# Nanobody design against a Fido domain-containing protein

The target is a Fido domain-containing protein from the Microgenomates group.

Target sequence: MKYLTPQNVIQIHFELVEETGGSQGLRDLGLLESAVMRSRQTFDGKDLYSTLILKSAALIHSLLLNHVFVDGNKRTATVAMIEVLILNGKKFKATNKEIVDFALWVENKKPKLEQIADWIKKHTK

Starting nanobody, numbered sequentially along the chain: EVQLVESGGGVVQPGGSLRLSCVASRITRRSLLMAWYRQTPGNQRDWLATIYREILTWYADSVKGRFTVSRDNAKNTVYLQMNSLRPEDTALYYCRDRSNSYWGQGTLVTVSS

Predicted starting complex, target first:
């Protein structure tokens, strides 16, 4: 299982904001570290998020809800989720509209993690 | 060293279409983001579009709906399909790889009646 580091996510954010607009800035390093490391959490010696899909869901969920950057949180969270899938040999397929609607749905409707995972699974091969 | 080579520019009538290409001759590291910019006399390079891998795209409001960025990673090529061209789209067009600090020479697009 390959993971992103907090530094990988910071770099993704920097590049996205530079090339697509918005304000640079990290508001809370501790919340970023918490969001990025969430997918590695264990309970009773077992992974709390047992599959790649669940780990990706946990990552995007925390990055969207923790608001760790001044700007570009949705773009960063989406790209980070896709990067984790690709690092582990999967392909991601969705239209721009589907991805935007998904990120808004997660942020605004705050679905359960399993619902987020179901969406990711449908768009991952 | 990495070179980016833009091509496909030319003279076109208003309402016409052009497809620009940007070929990377050698990449020193994997590029996640590729972008298109343009520059008019008066001196600002304006961001137009960005593509992440072959998956996500973002557009400036001035070109949204008219321009489409796409990418063929097997050919190390990024494309800009420009439709419904207007005289104000007349500019020197550049591609950019964010992982490298290098700009190419650009390709000139002239939209005139």
């Amino acid at each position: 299982m390959k993971y992103l580091t907090p530094q990988n996510v910071i770099q993704i954010h920097f590049e996205l904001v530079e090339e697509t607009g918005g304000s640079q800035g990290l508001r809370d390093l501790g919340l970023l570290e918490s969001a990025v490391m969430r997918s590695r959490q264990t309970f009773d010696g077992k992974d709390l998020y047992s599959t790649l899909i669940l780990k990706s869901a946990a990552l995007i969920h925390s990055l969207l809800l923790n608001h760790v950057f001044v700007d570009g949180n949705k773009r960063t969270a989406t790209v980070a989720m896709i990067e984790v899938l690709i690092l582990n040999g999967k392909k991601f397929k969705a239209t721009n509209k589907e991805i935007v609607d998904f990120a808004l749905w997660v942020e605004n409707k705050k679905p359960k993690l399993e619902q987020i995972a179901d969406w990711i699974k449908k768009h991952t091969k | 060293e990495v070179q980016l080579v833009e091509s496909g520019g030319g003279v076109v009538q208003p309402g016409g279409s052009l497809r620009l290409s940007c070929v990377a001759s050698r990449i020193t590291r994997r590029s996640l983001l590729m972008a298109w910019y343009r520059q008019t006399p008066g001196n600002q390079r304006d961001w137009l579009a960005t593509i992440y891998r072959e998956i996500l795209t973002w557009y400036a409001d001035s070109v949204k709906g008219r321009f489409t960025v796409s990418r063929d990673n097997a050919k190390n090529t990024v494309y800009l399909q420009m439709n419904s061209l207007r005289p104000e789209d007349t500019a020197l067009y550049y591609c950019r790889d964010r992982s490298n600090s290098y700009w190419g020479q650009g390709t000139l697009v002239t939209v005139s009646s």

All structures and binding effects here are computed predictions, not measurements.

## Trial 1

Predicted binding after Leu56Ile, Thr57Leu and Arg98Lys is weaker, so the starting nanobody remains the template, the best design so far. In CDR2, Ile56 adds target Thr78 and Ile82 to its Ile99 contact, while Leu57 keeps only the backbone hydrogen bond to target Asn96. In CDR3, Lys98 still pairs with target Glu18 but loses the Glu19 salt bridge and Glu15 contact. The polar losses may outweigh the added packing.

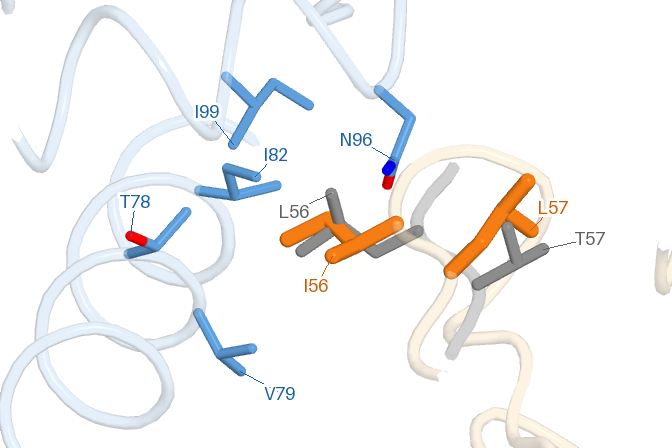
Leu56Ile and Thr57Leu near target Ile82, Asn96 and Ile99, with old side chains gray, new ones orange and target residues blue. These views use one predicted model apiece and draw its polar contacts as dashes; the discussion ignores those that don't recur across predictions.

## Trial 2

Against the template, the Leu32Val, Tyr52Asp, Arg96Leu variant's modelled hold is far looser, with no reliable pose. Leu32 in CDR1 normally touches target Glu83, and Tyr52 in CDR2 hydrogen-bonds to it while covering Val79 and Ile82. Aspartate would bring negative charge to that partly greasy, partly acidic patch. Leucine also cannot replace CDR3 Arg96's salt bridge to target Glu19.

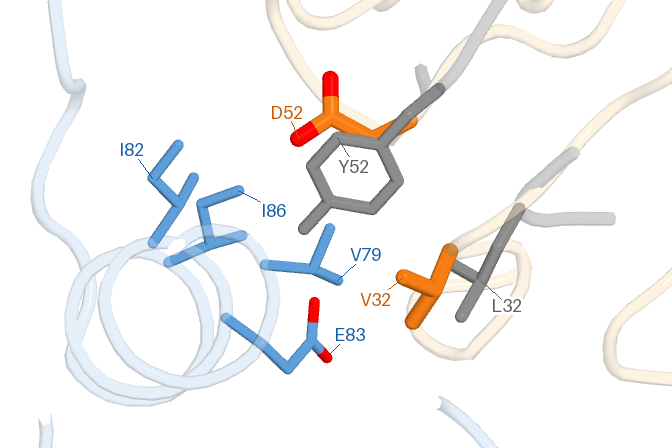
Tyr52Asp and Leu32Val with target Val79, Ile82 and Glu83.

## Trial 3

The Thr50Arg, Ile55Leu variant is predicted to bind much less strongly than the template, and its placement is uncertain. Both changes are in CDR2. Thr50 hydrogen-bonds to the backbone of target Glu19 and rests against Thr20, where arginine may be too long. Leucine could also alter how position 55 fits target Ile82.

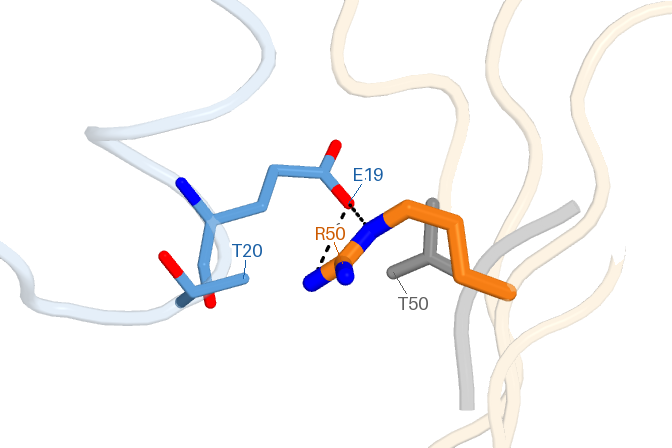
Thr50Arg beside target Glu19 and Thr20.

## Trial 4

Binding after Arg53Lys and Arg98Tyr is computed to be much weaker, without a dependable pose. CDR2 Arg53 pairs with target Glu83 and lies against Ile86; lysine keeps the charge but not the broad guanidinium group. Tyrosine gives up Arg98's salt bridges to target Glu18 and Glu19. Either could matter.

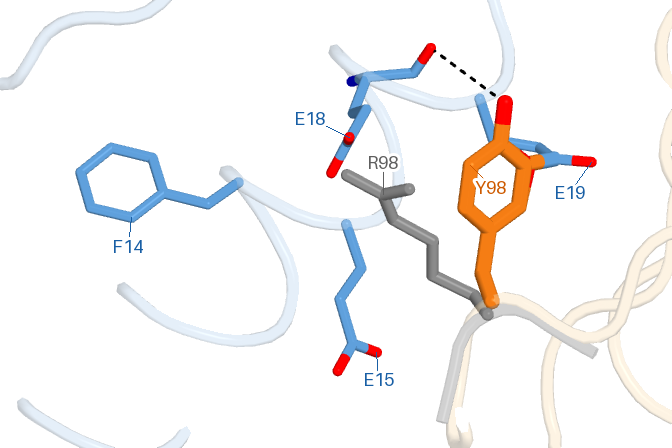
Arg98Tyr with target Glu15, Glu18 and Glu19.

## Trial 5

With Leu56Ala, Trp58Met and Arg98Trp, the predicted hold is far looser and no convincing complex emerges. CDR2 Trp58 spans target Leu16, Thr20 and Arg75, while Leu56 meets target Ile99. Shrinking both probably strips away nonpolar packing, and Trp98 adds bulk beside the target's glutamates.

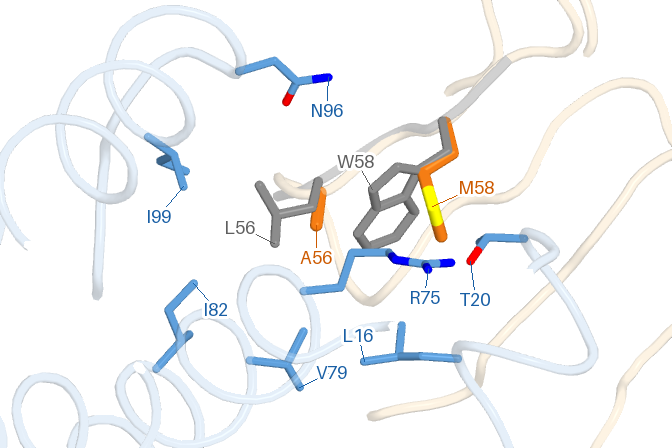
Trp58Met and Leu56Ala laid onto the earlier design's pose, near target Leu16, Arg75 and Ile99.

## Trial 6

The Tyr52Phe, Arg53Asn, Ile55Leu variant is expected to bind far less strongly, with its position unresolved. Phenylalanine lacks Tyr52's hydroxyl and asparagine lacks Arg53's charge, so both polar links to target Glu83 are at risk. That is a plausible cause, though Leu55 also changes the side chain facing target Ile82.

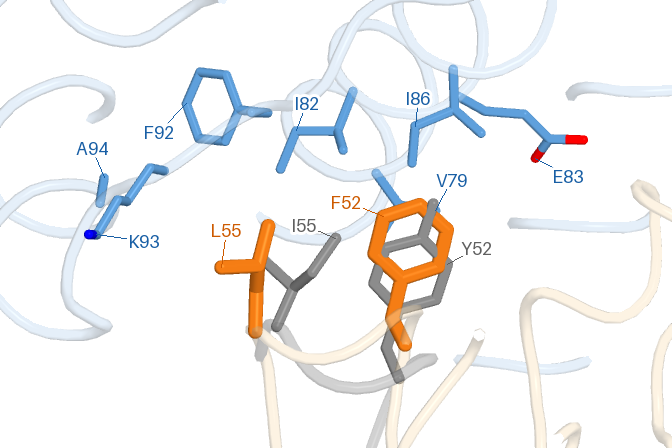
Ile55Leu and Tyr52Phe with target Ile82, Glu83 and Phe92.

## Trial 7

Predicted binding after Leu32Ser and Arg98Ser is about the same, and the template stays. Ser32 only grazes target Glu83, where leucine made close contact. Ser98 gives up the salt bridges to target Glu18 and Glu19 but hydrogen-bonds to Glu19 and sits against it. Arg98's charge therefore looks dispensable, although the two changes could offset each other.

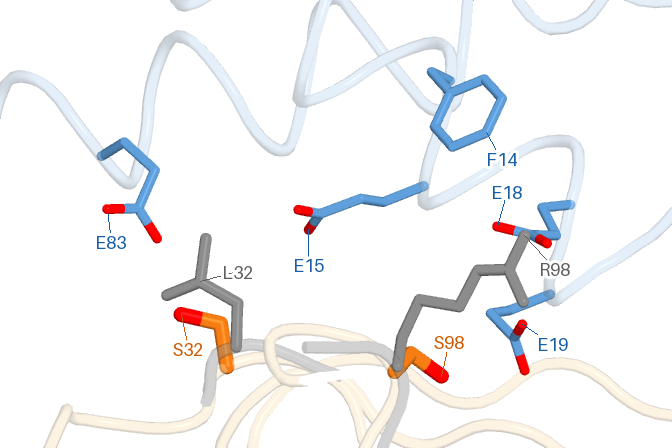
Arg98Ser and Leu32Ser with target Glu18, Glu19 and Glu83.

## Trial 8

The Leu56Phe, Arg96Ala variant's computed hold is far looser than the template's, with no trustworthy pose. Phenylalanine puts a larger hydrophobe where leucine meets target Ile99, and alanine removes Arg96's salt bridge to target Glu19. Trial 2 also lost that arginine, which makes it a suspect, but neither trial isolates it.

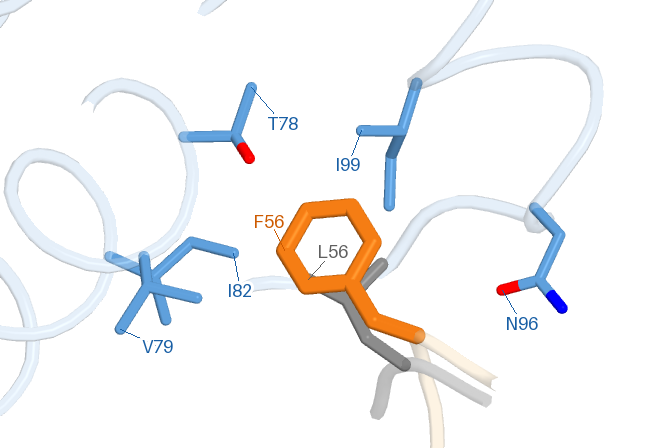
Leu56Phe near target Ile82, Asn96 and Ile99.

## Trial 9

The Leu33Ser, Tyr52Ile, Arg98Val variant is modelled as binding much less strongly and finds no clear placement. CDR1 Leu33 lies against target Glu15, Leu16 and Glu19, a surface serine would cover poorly. Ile52 has neither tyrosine's ring nor its hydroxyl for target Glu83, and Val98's side chain cannot hydrogen-bond to target Glu19.

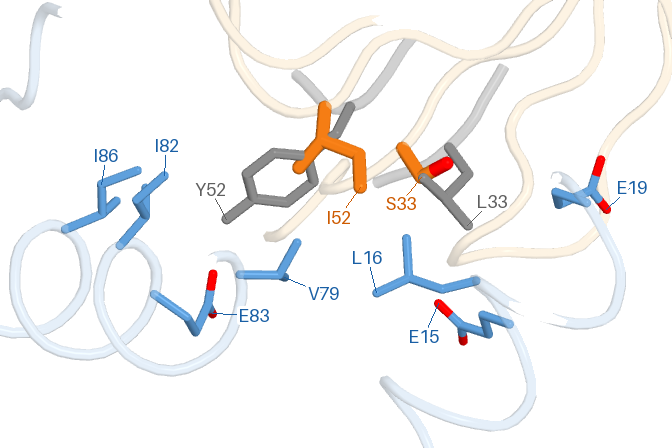
Tyr52Ile and Leu33Ser with target Leu16, Glu19, Ile82 and Glu83.

## Trial 10

Binding after Tyr52Phe, Arg53Leu and Thr57Ala is predicted to be far weaker, with no settled pose. Alanine removes the threonine hydroxyl near target Asn96. As in trial 6, the side chains at 52 and 53 can no longer satisfy target Glu83, suggesting that nonpolar contact alone is not enough there.

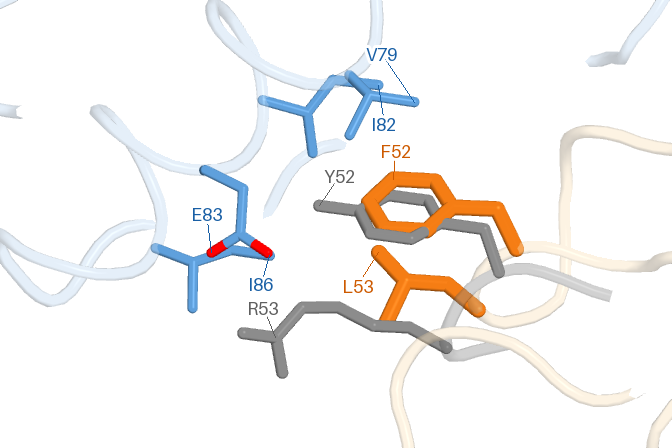
Tyr52Phe and Arg53Leu near target Ile82, Glu83 and Ile86.

## Trial 11

With Leu33Ile, Tyr52Asn and Arg98Tyr, the expected hold is much looser and the pose is unreliable. Asparagine can hydrogen-bond, but is probably too small to cover target Val79 and Ile82 as Tyr52 does. Ile33 reshapes the side chain facing target Leu16, and Tyr98 again brings a ring to the target's acidic patch.

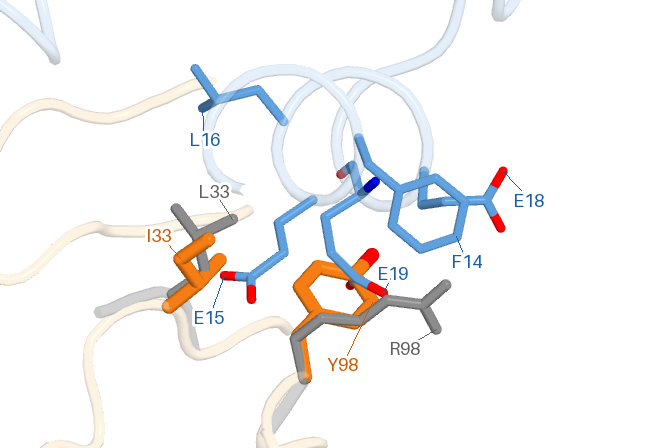
Arg98Tyr and Leu33Ile laid onto the earlier design's pose, near target Leu16, Glu18 and Glu19.

## Trial 12

The Leu56Phe, Thr57Ala, Arg98Ser variant is predicted to bind more strongly and becomes the template. Phe56 extends leucine's contact with target Ile99 to Asn96 and Val100. Ala57 retains the backbone hydrogen bond to target Asn96, and Ser98 trades its predecessor's salt bridges for a hydrogen bond to target Glu19. Binder Trp47 and Thr50 lose their bonds to the Glu19 backbone.

The wider packing of Phe56 is a plausible source of the gain, though it is not isolated. Its tolerance here also points to Arg96Ala as the problem in trial 8.

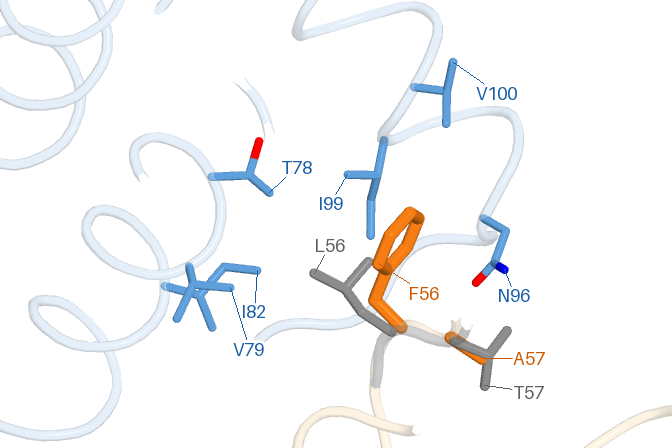
Leu56Phe and Thr57Ala with target Asn96, Ile99 and Val100.

## Trial 13

Computed binding after Leu33Met, Tyr52Gly and Phe56Pro is far weaker than the new template's, with no credible pose. Glycine and proline remove the rings covering target Val79, Ile82, Ile99 and Val100, and may distort CDR2. Any effect of Met33 beside target Glu15 and Leu16 cannot be separated out.

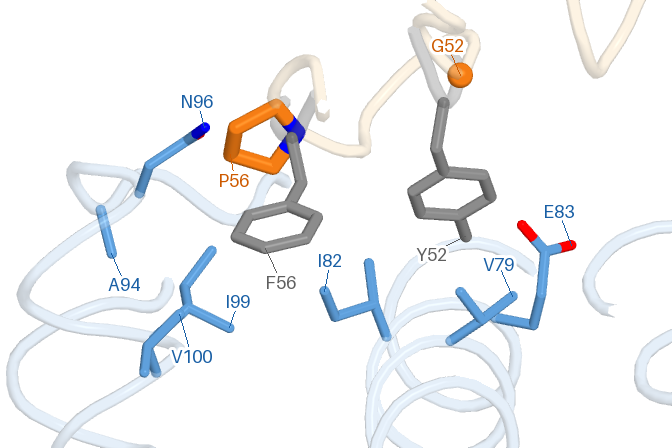
Phe56Pro and Tyr52Gly laid onto the earlier design's pose, near target Ile82, Glu83 and Ile99.

## Trial 14

Against the template, the Ala57Lys, Ser98Ile variant's predicted hold is far looser, and its placement is doubtful. Isoleucine replaces the hydroxyl bonded to target Glu19 with nonpolar bulk. Position 57 binds target Asn96 through its backbone, which lysine could still do, but its long, charged side chain may fit badly.

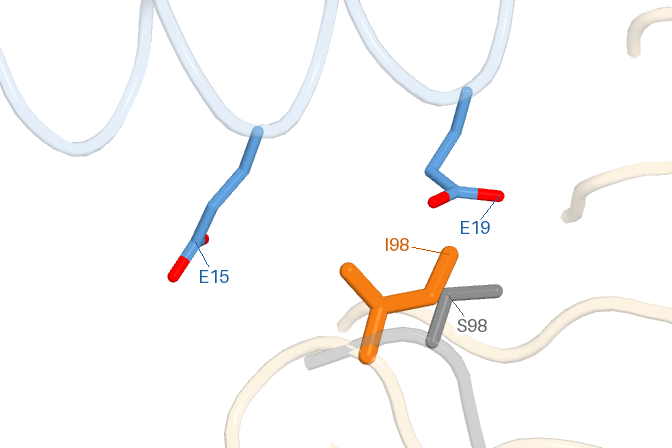
Ser98Ile beside target Glu15 and Glu19.

## Trial 15

The Arg30Glu, Ser99Thr variant is modelled as binding more strongly, and both changes enter the template. In CDR1, Arg30 has no lasting target contact, whereas Glu30 sits near the like-charged target Glu83. In CDR3, Ser99's hydrogen bond to target Glu15 gives way to a glancing touch from threonine.

These contacts do not explain the gain. Binder Tyr52 does exchange packing against target Glu83 for a hydrogen bond to its backbone, so a small shift in seating may contribute.

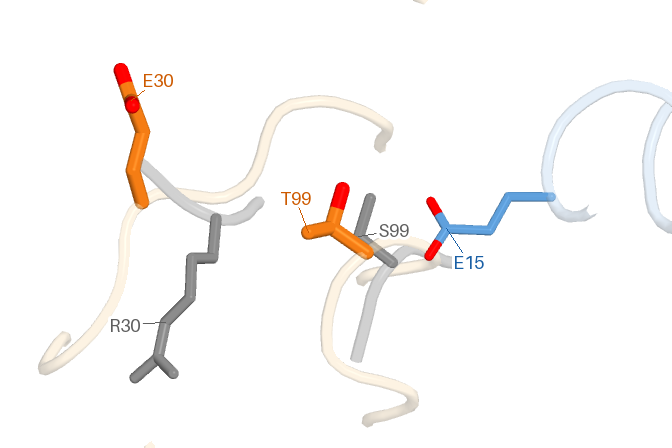
Ser99Thr and Arg30Glu, with target Glu15 drawn.

## Trial 16

Predicted binding after Leu33Met, Arg53Ser and Ile55Phe is much weaker, without a well-defined pose. Serine gives up Arg53's salt bridge to target Glu83 and probably its reach to Ile86. Met33 alters the side chain facing target Leu16, and Phe55 adds bulk by target Ile82 and Phe92. Every variant replacing Arg53 fares poorly, though always alongside other changes.

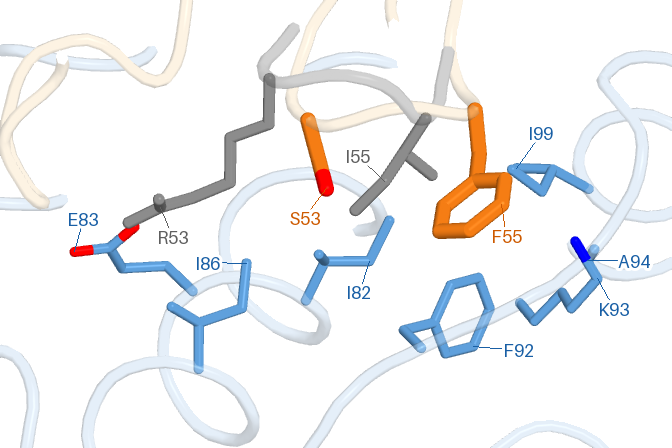
Ile55Phe and Arg53Ser near target Ile82, Glu83, Ile86 and Phe92.

## Trial 17

The Ala35Arg, Thr50Tyr variant's computed hold is far looser, with no reliable placement. In the template, CDR1 Ala35 just brushes target Glu19, while Thr50 hydrogen-bonds to it and fits closely against it. Both replacements are much larger, so crowding may outweigh any attraction between arginine and glutamate.

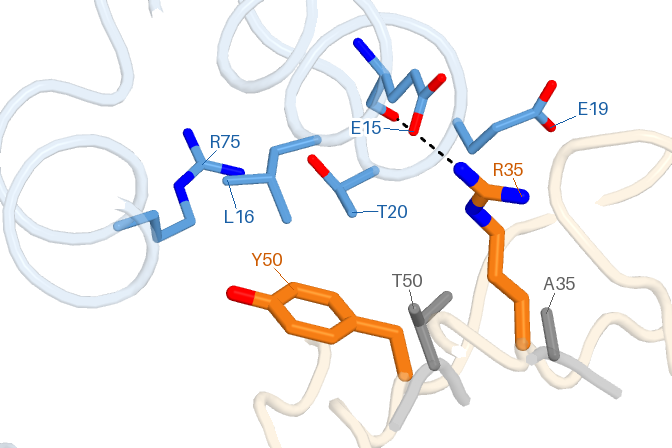
Thr50Tyr and Ala35Arg with target Leu16, Glu19 and Thr20.

## Trial 18

The Ile55Phe, Phe56Leu, Trp58Ile variant is predicted to bind less strongly, so the template stays. Phe55 adds target Ile99 to its Ile82 and Phe92 contacts. However, Leu56 only skims target Asn96, Ile99, Val100 and nearby residues, and Ile58 keeps target Thr20 and Arg75 but loses Leu16 and Val79.

Binder contacts around target Glu83 also rearrange, with Leu32 losing its packing and Tyr52 its bond to the backbone. The new ring at 55 apparently cannot make up for those removed at 56 and 58.

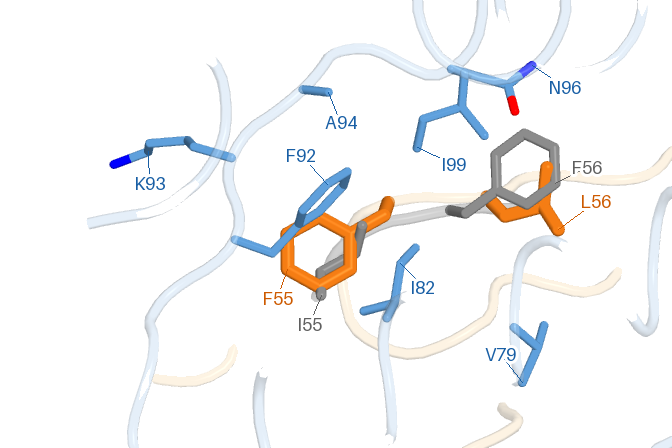
Ile55Phe and Phe56Leu near target Ile82, Phe92, Asn96 and Ile99.

## The final design

The best design comes from trial 15 and carries Arg30Glu, Leu56Phe, Thr57Ala, Arg98Ser and Ser99Thr. Its predicted binding is far stronger than the starting nanobody's, with a confidently modelled interface.

Final sequence: EVQLVESGGGVVQPGGSLRLSCVASRITRESLLMAWYRQTPGNQRDWLATIYREIFAWYADSVKGRFTVSRDNAKNTVYLQMNSLRPEDTALYYCRDSTNSYWGQGTLVTVSS

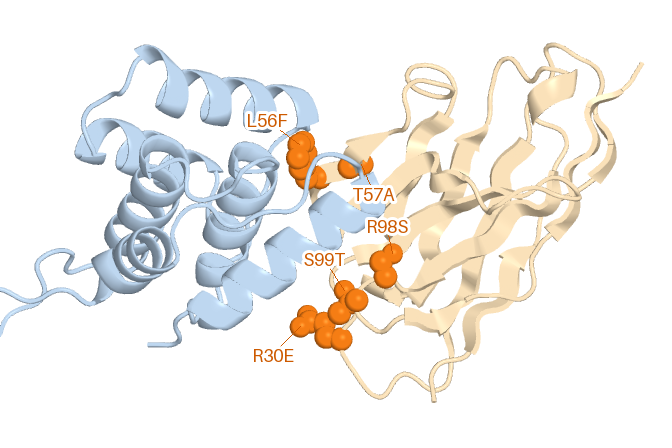
The whole final complex, with the target pale blue, the binder pale orange and side chains that differ from the start as orange spheres.

## What this target wants from a binder

The predictions favor large nonpolar side chains from CDR2 against the target's helices: Trp58 over target Leu16, Thr20, Arg75 and Val79, and Phe56 over target Asn96, Ile99 and Val100. Binder Ile55 covers target Ile82 and the loop residue Phe92, while binder Leu33 meets target Leu16. Alanine suffices at binder position 57, whose backbone bonds to target Asn96.

They also favor polar partners for the target's glutamates. Target Glu83 is met by Arg53 and Tyr52, whose ring also covers target Val79 and Ile82. Target Glu19 takes a salt bridge from Arg96 and hydrogen bonds from Thr50, Ser98 and framework Tyr37, with framework Trp47 lying alongside.

The predictions argue against replacing binder Tyr52, Arg53 or Arg96, shrinking the rings at 56 and 58, enlarging 35 and 50, or putting hydrophobic bulk at 98. Every trial combines changes, so these preferences are inferred from patterns across variants.